The target is ribosomal protein L7Ae from Bacillales: MSNEKARSLNQDSYVIGLKQTTKALMKHNVQMVIIAQDVNIHILSKVLSLAFETGVPIDFRPTRQELGSHYGIEVNATVVALLK

The starting binder is a nanobody (VHH): QVQLVESGGGLVQAGGSLRLSCAASGRTSGAYGMGWFRQAPGKEREFVAVVRRETGGKDYAHSVKGRFTISRDNAKNTVYLQMNSLKPEDTAVYYCAVLAREYSSPYKPYWGQGTQVTVSS

The target's site spans a helical stretch from Ile41 to Glu53, strand residues including Ile58 to Arg61, and loop residues such as Gln37 and Gly55. Numbering is sequential along each chain and follows no antibody scheme. All structures and outcomes here are computer predictions, not measurements. The starting binder has no reliably modelled position on the target.

## Trial 1: position 107

If the binder's tyrosine 107 is swapped to valine, it is predicted to bind about equally well. Neither version of this CDR3 residue yields a dependable complex, so there are no contacts to compare. The starting design stays.

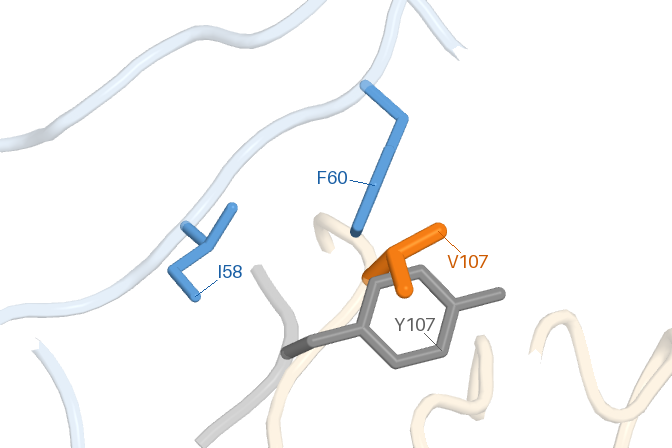
Tyrosine 107 to valine with target Ile58 and Phe60, showing the old side chain in gray, the new in orange and target residues in blue. The close-ups each come from a single predicted structure, whose polar contacts are dashed; a bond that most other predictions lack is treated as absent in the text.

## Trial 2: positions 32 and 99

Following the swaps of tyrosine 32 to valine in CDR1 and leucine 99 to methionine in CDR3, predicted binding is reduced. The binder still lacks a settled placement, so contacts cannot explain the drop. Both swaps are discarded.

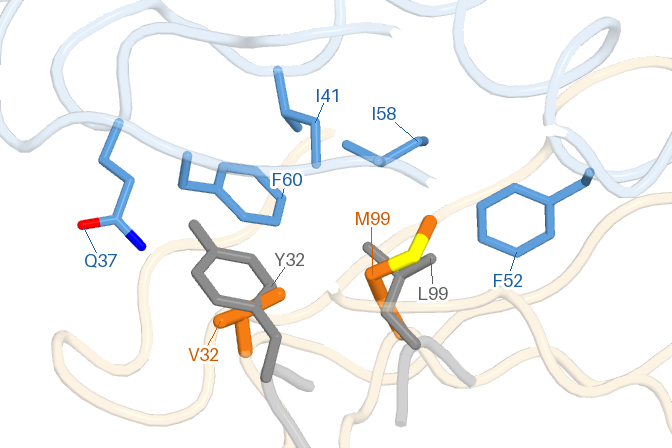
Tyrosine 32 to valine and leucine 99 to methionine, with target Gln37, Phe52 and Phe60.

## Trial 3: positions 58 and 99

The predicted effect of lysine 58 to serine in CDR2, together with leucine 99 to tyrosine, is strongly favorable. A well-defined complex appears. The binder's Tyr99 lies against target Leu48, Ala51, Phe52 and Ile58 and hydrogen bonds to the backbone of Ala51, Phe52 and Val56. Its ring suits this nonpolar patch, while its hydroxyl can satisfy backbone groups. Binder Ser58 only grazes target Ile41, though this trial cannot divide the credit. Both swaps carry forward.

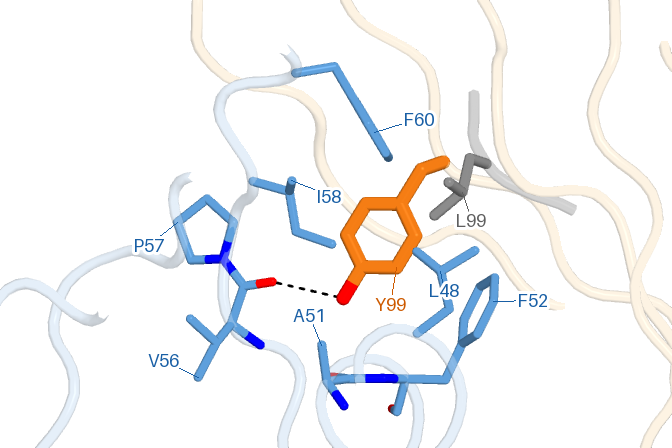
Leucine 99 to tyrosine, with target Leu48, Ala51, Phe52, Val56 and Ile58.

## Trial 4: positions 50 and 107

For the variant with valine 50 to serine and tyrosine 107 to phenylalanine, the modelled interface binds far worse and loses its defined arrangement. Previously, binder Val50 in CDR2 rested on target Ser45, while binder Tyr107 made a backbone-to-backbone hydrogen bond with target Ile58 and covered Ile58 and Phe60. Either swap could be responsible, and neither is kept.

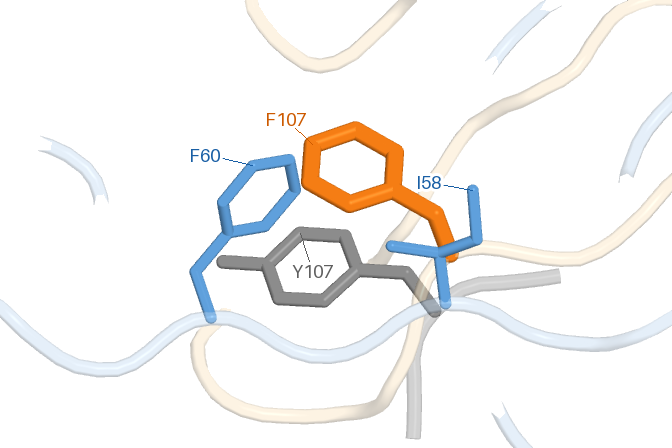
Tyrosine 107 to phenylalanine, with target Ile58 and Phe60.

## Trial 5: position 109

Bearing proline 109 to alanine in CDR3, the binder is expected to bind less strongly. Proline touches target Phe52 and Gly55, whereas alanine reaches only Phe52. Binder Tyr99 also loses its hydrogen bonds to the target backbone, which may outweigh new CDR2 and framework contacts with target Ile41 and Ser45. Proline stays.

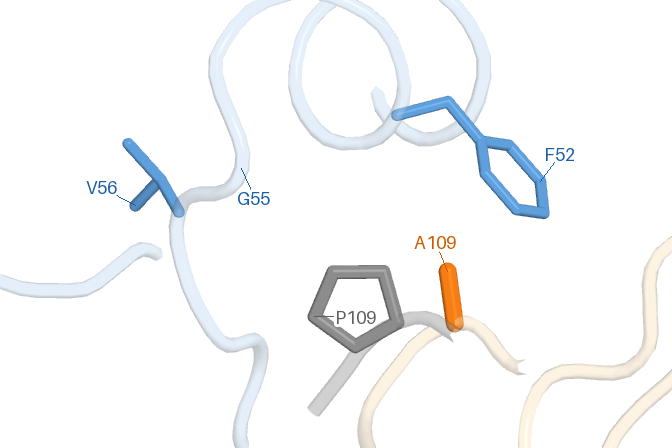
Proline 109 to alanine, with target Phe52, Gly55 and Val56.

## Trial 6: position 97

The alanine 97 to phenylalanine variant looks, in prediction, like a much worse binder than the best design so far. The small CDR3 alanine sits directly against target Phe52, and with phenylalanine no reliable complex forms. There is probably no room for another ring, and alanine stays.

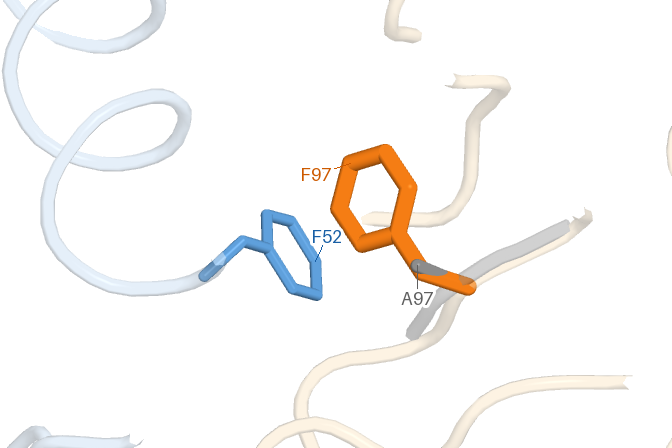
Alanine 97 to phenylalanine, laid onto the earlier design's pose, with target Phe52.

## Trial 7: position 32

If tyrosine 32 is swapped to lysine, the binder is predicted to bind better. Lysine preserves tyrosine's contacts with target Gln37 and Phe60 and adds a hydrogen bond to Gln37. A flexible chain with a polar tip plausibly suits these mixed neighbors. Elsewhere, binder Arg45 meets target Glu53, while binder Arg52 leaves target Leu44. The swap is kept.

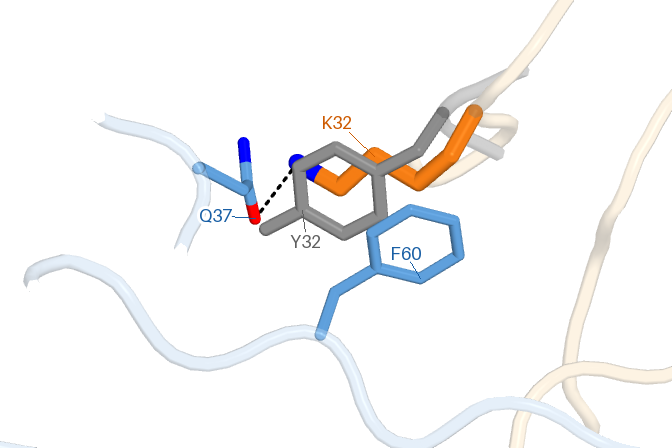
Tyrosine 32 to lysine, with target Gln37 and Phe60.

## Trial 8: positions 33 and 110

Following glycine 33 to serine in CDR1 and tyrosine 110 to arginine in CDR3, computed binding is reduced. Serine, like glycine, only brushes target Leu48 and Phe52, adding a faint touch on Leu44. Arginine gives up tyrosine's marginal contact with target Phe52. These small differences do not clearly explain the loss, and both swaps are dropped.

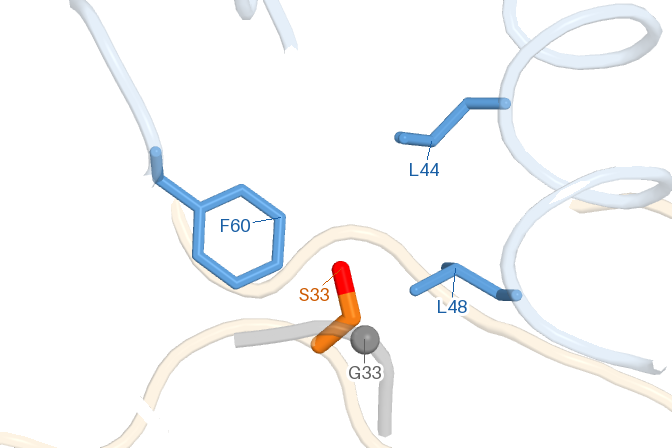
Glycine 33 to serine, with target Leu44, Leu48 and Phe60.

## Trial 9: position 99

The predicted effect of returning tyrosine 99 to leucine is strongly unfavorable. Tyrosine fills the target patch from Leu48 to Phe60 and bonds to its backbone, but with leucine the binder has no dependable placement. Binder Ser58 is still present, so it cannot hold the complex without the tyrosine. Nonpolar character alone seems insufficient here, and tyrosine stays.

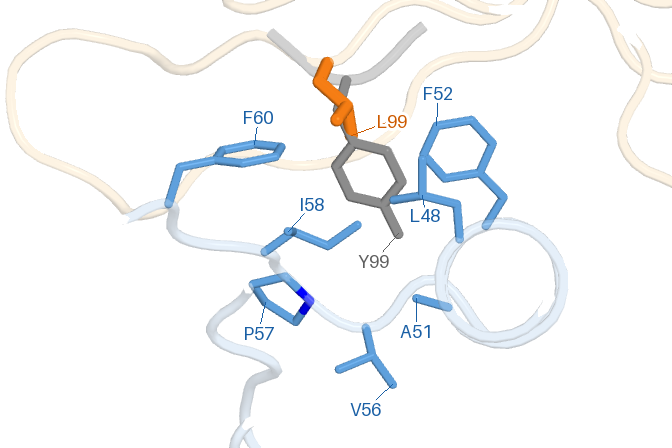
Tyrosine 99 to leucine, with target Leu48, Ala51, Phe52, Val56 and Ile58.

## Trial 10: position 99

For the tyrosine 99 to glutamate variant, the modelled interface binds far worse, with no settled complex. Glutamate would put a charge among the target's nonpolar side chains and cannot normally donate hydrogen bonds to backbone carbonyls. The swap is discarded.

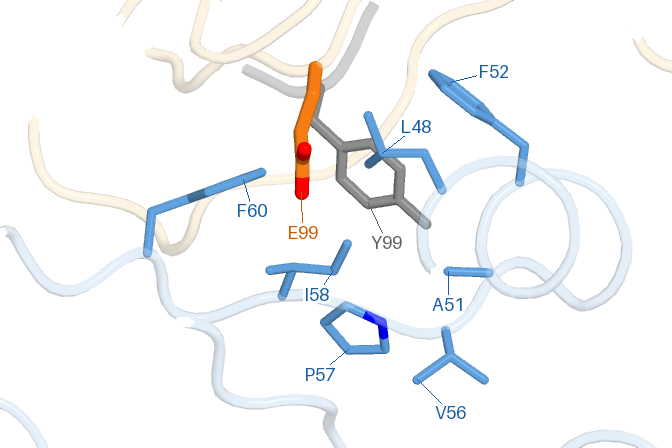
Tyrosine 99 to glutamate, laid onto the earlier design's pose, with target Leu48, Ala51, Phe52 and Val56.

## Trial 11: positions 52 and 109

Bearing arginine 52 to tryptophan and proline 109 to isoleucine, the binder is expected to bind much less strongly. Its CDR2 arginine had bonded to the backbone of target Val39 and leaned on Ile41, and its proline had touched target Phe52 and Gly55. No reliable complex remains to show which swap does the damage. Neither is kept.

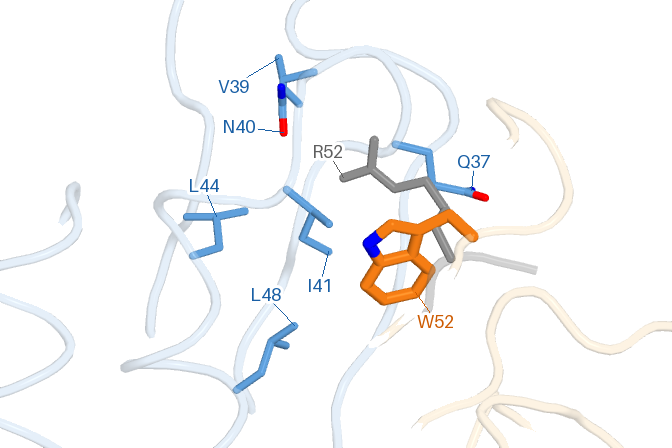
Arginine 52 to tryptophan, with target Gln37, Val39 and Ile41.

## Trial 12: positions 52 and 58

The variant with arginine 52 to glutamate and serine 58 to threonine looks like a far worse binder in the model, with no defined placement. Binder Ser58 had only skimmed target Ile41, so losing arginine's hydrogen bond to the target's Val39 backbone is the likelier cause, though this is not isolated. Both swaps are dropped.

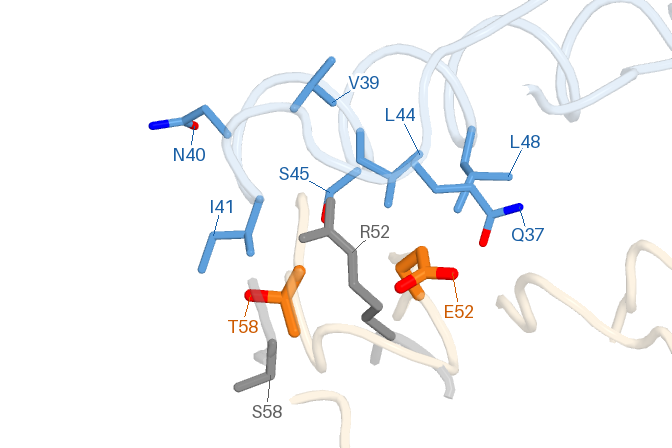
Arginine 52 to glutamate and serine 58 to threonine, with target Val39, Ile41 and Ser45.

## Trial 13: position 106

If proline 106 is swapped to isoleucine, the binder is predicted to bind better. This CDR3 residue trades contact with target Met32 for target Asp59. Neighboring binder Ser105 gains hydrogen bonds to target Asp59 and Arg61, plus a backbone-to-backbone bond with Phe60. Removing proline's constraint may let the loop align with the target strand. Isoleucine carries forward.

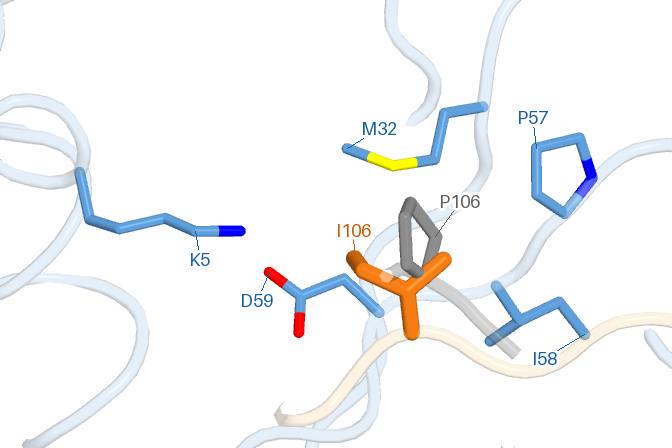
Proline 106 to isoleucine, with target Met32, Ile58 and Asp59.

## Trial 14: position 99

Following tyrosine 99 to glutamate in this newer background, predicted binding is sharply reduced and the complex is again undefined. The added strand bonds apparently cannot replace tyrosine's packing on target Leu48, Ala51, Phe52 and Ile58 or its bonds to the Ala51 and Val56 backbone. Tyrosine stays.

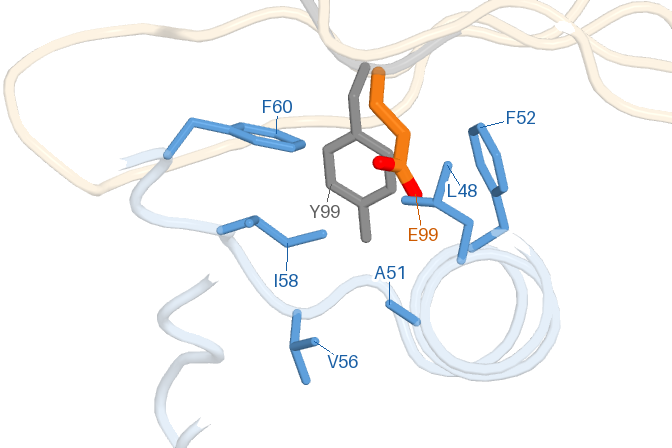
Tyrosine 99 to glutamate, laid onto the earlier design's pose, with target Ala51, Phe52, Val56 and Ile58.

## Trial 15: positions 58 and 107

The predicted effect of serine 58 to aspartate with tyrosine 107 to phenylalanine is roughly neutral. Aspartate grazes target Ile41 as serine did. Phenylalanine retains the backbone bond to target Ile58 and the contact with Phe60, so the hydroxyl seems dispensable. That casts suspicion on valine 50 to serine in trial 4, although the backgrounds differ. The best design so far stands.

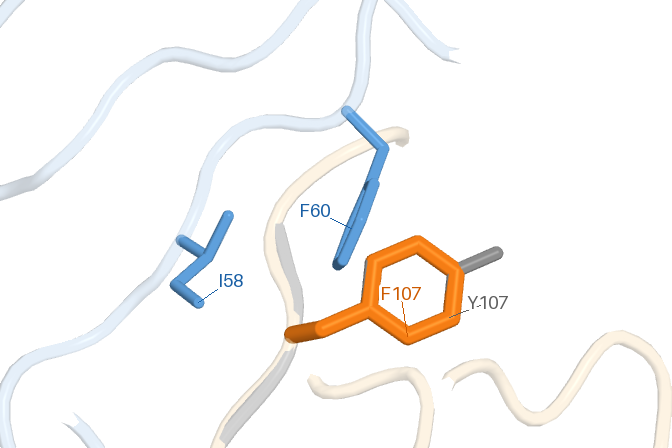
Tyrosine 107 to phenylalanine, with target Ile58 and Phe60.

## Trial 16: position 33

For the glycine 33 to tyrosine variant, the modelled interface binds better. Glycine hardly reached the target, whereas tyrosine nestles against target Gln37, Ile41, Leu48 and Phe60 and hydrogen bonds to Gln37, apparently filling unused space. Binder Lys32 loses its bond to that glutamine, binder Arg52 switches from target Val39 to the Gln37 side chain and backbone, and binder Val50 moves from target Ser45 to Ile41. The swap is kept.

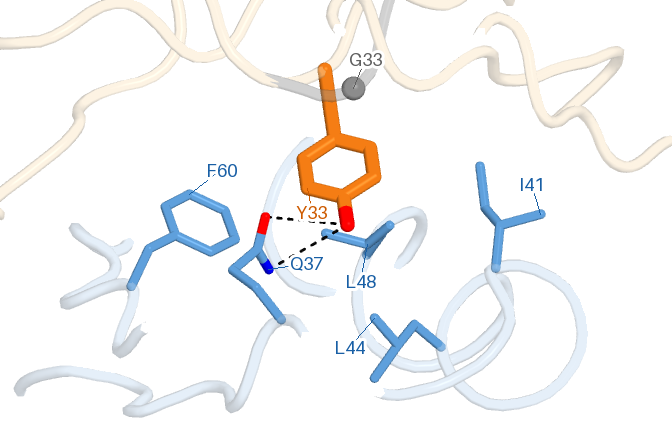
Glycine 33 to tyrosine, with target Gln37, Ile41, Leu48 and Phe60.

## Trial 17: position 109

Bearing proline 109 to valine, the binder is expected to bind with about unchanged strength. Valine touches target Phe52 and preserves proline's contact with Gly55, which alanine had lost. A side chain of roughly proline's size may be what matters. Proline stays.

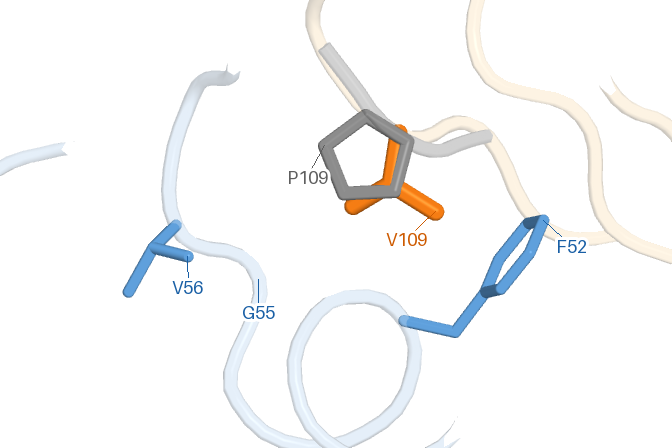
Proline 109 to valine, with target Phe52, Gly55 and Val56.

## Trial 18: position 52

The arginine 52 to glutamate variant looks like a worse binder in the model than the best design so far. Arginine's hydrogen bonds to target Gln37 vanish, and glutamate merely brushes Ile41. Binder Tyr33 also lets go of Gln37, and a new bond from the binder's Ser58 backbone to target His42 does not appear to compensate. Arginine stays.

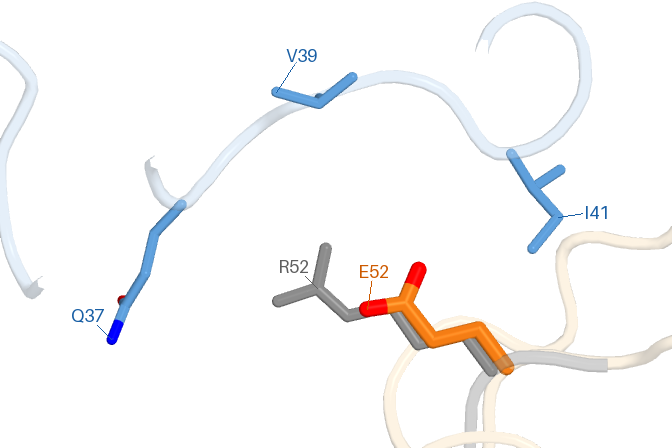
Arginine 52 to glutamate, with target Gln37, Val39 and Ile41.

## Trial 19: position 59

If aspartate 59 in CDR2 is swapped to leucine, the binder is predicted to bind worse. Aspartate hydrogen bonds to target His42 and Ser45, while leucine can only rest against them and Ile41. Binder Tyr33 and Val50 also lose packing, although binder Lys108 gains target Pro57. This spot seems to prefer a polar partner, and aspartate stays.

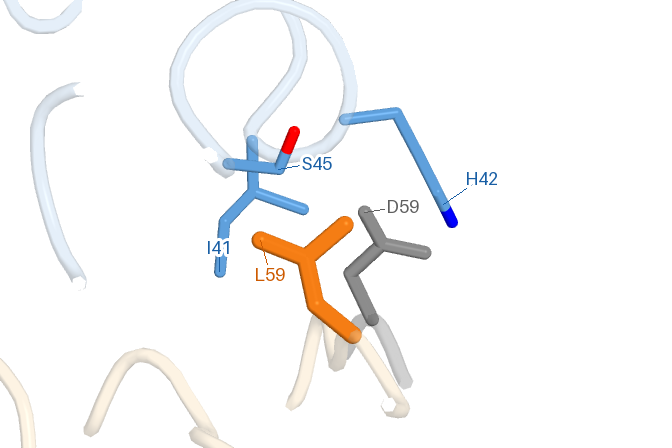
Aspartate 59 to leucine, with target Ile41, His42 and Ser45.

## What the target favors

The best design overall comes from trial 16: QVQLVESGGGLVQAGGSLRLSCAASGRTSGAKYMGWFRQAPGKEREFVAVVRRETGGSDYAHSVKGRFTISRDNAKNTVYLQMNSLKPEDTAVYYCAVYAREYSSIYKPYWGQGTQVTVSS

It carries Lys32, Tyr33, Ser58, Tyr99 and Ile106, has a confidently modelled interface, and is predicted to bind far better than the start.

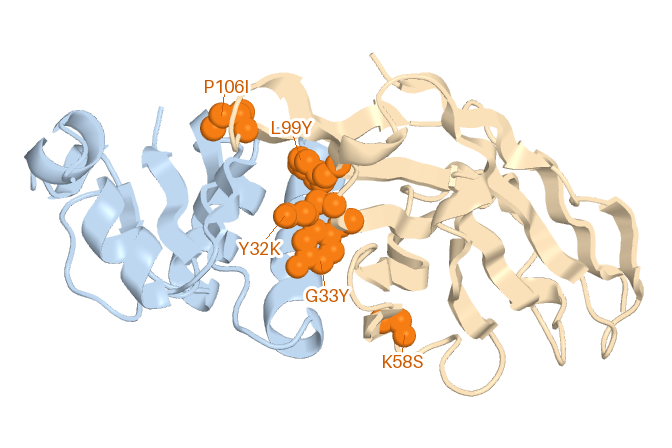
The whole final complex, with the target in pale blue, the binder in pale orange and side chains that differ from the start as orange spheres.

The predictions favor a binder built around target Phe52 and its nonpolar neighbors. Binder Tyr99 supplies both a ring and bonds to the target backbone, with a small Ala97 and a proline or valine at 109 nearby. Framework Phe37 and Trp111 also cover target Phe52, and framework Arg45 forms a salt bridge with target Glu53.

Along the target strand, the predictions favor isoleucine over proline at binder position 106, Ser105 for hydrogen bonding, and an aromatic residue at 107 against target Phe60. On the other flank, they favor binder Lys32 beside target Phe60, Tyr33 and Arg52 bonding to target Gln37, and Asp59 bonding to target His42 and Ser45. Binder position 58 contributes little contact.

In the binder, the predictions argue against leucine or glutamate at 99, a bulky ring at 97, alanine at 109, glutamate at 52 and leucine at 59, and less certainly against serine at 50.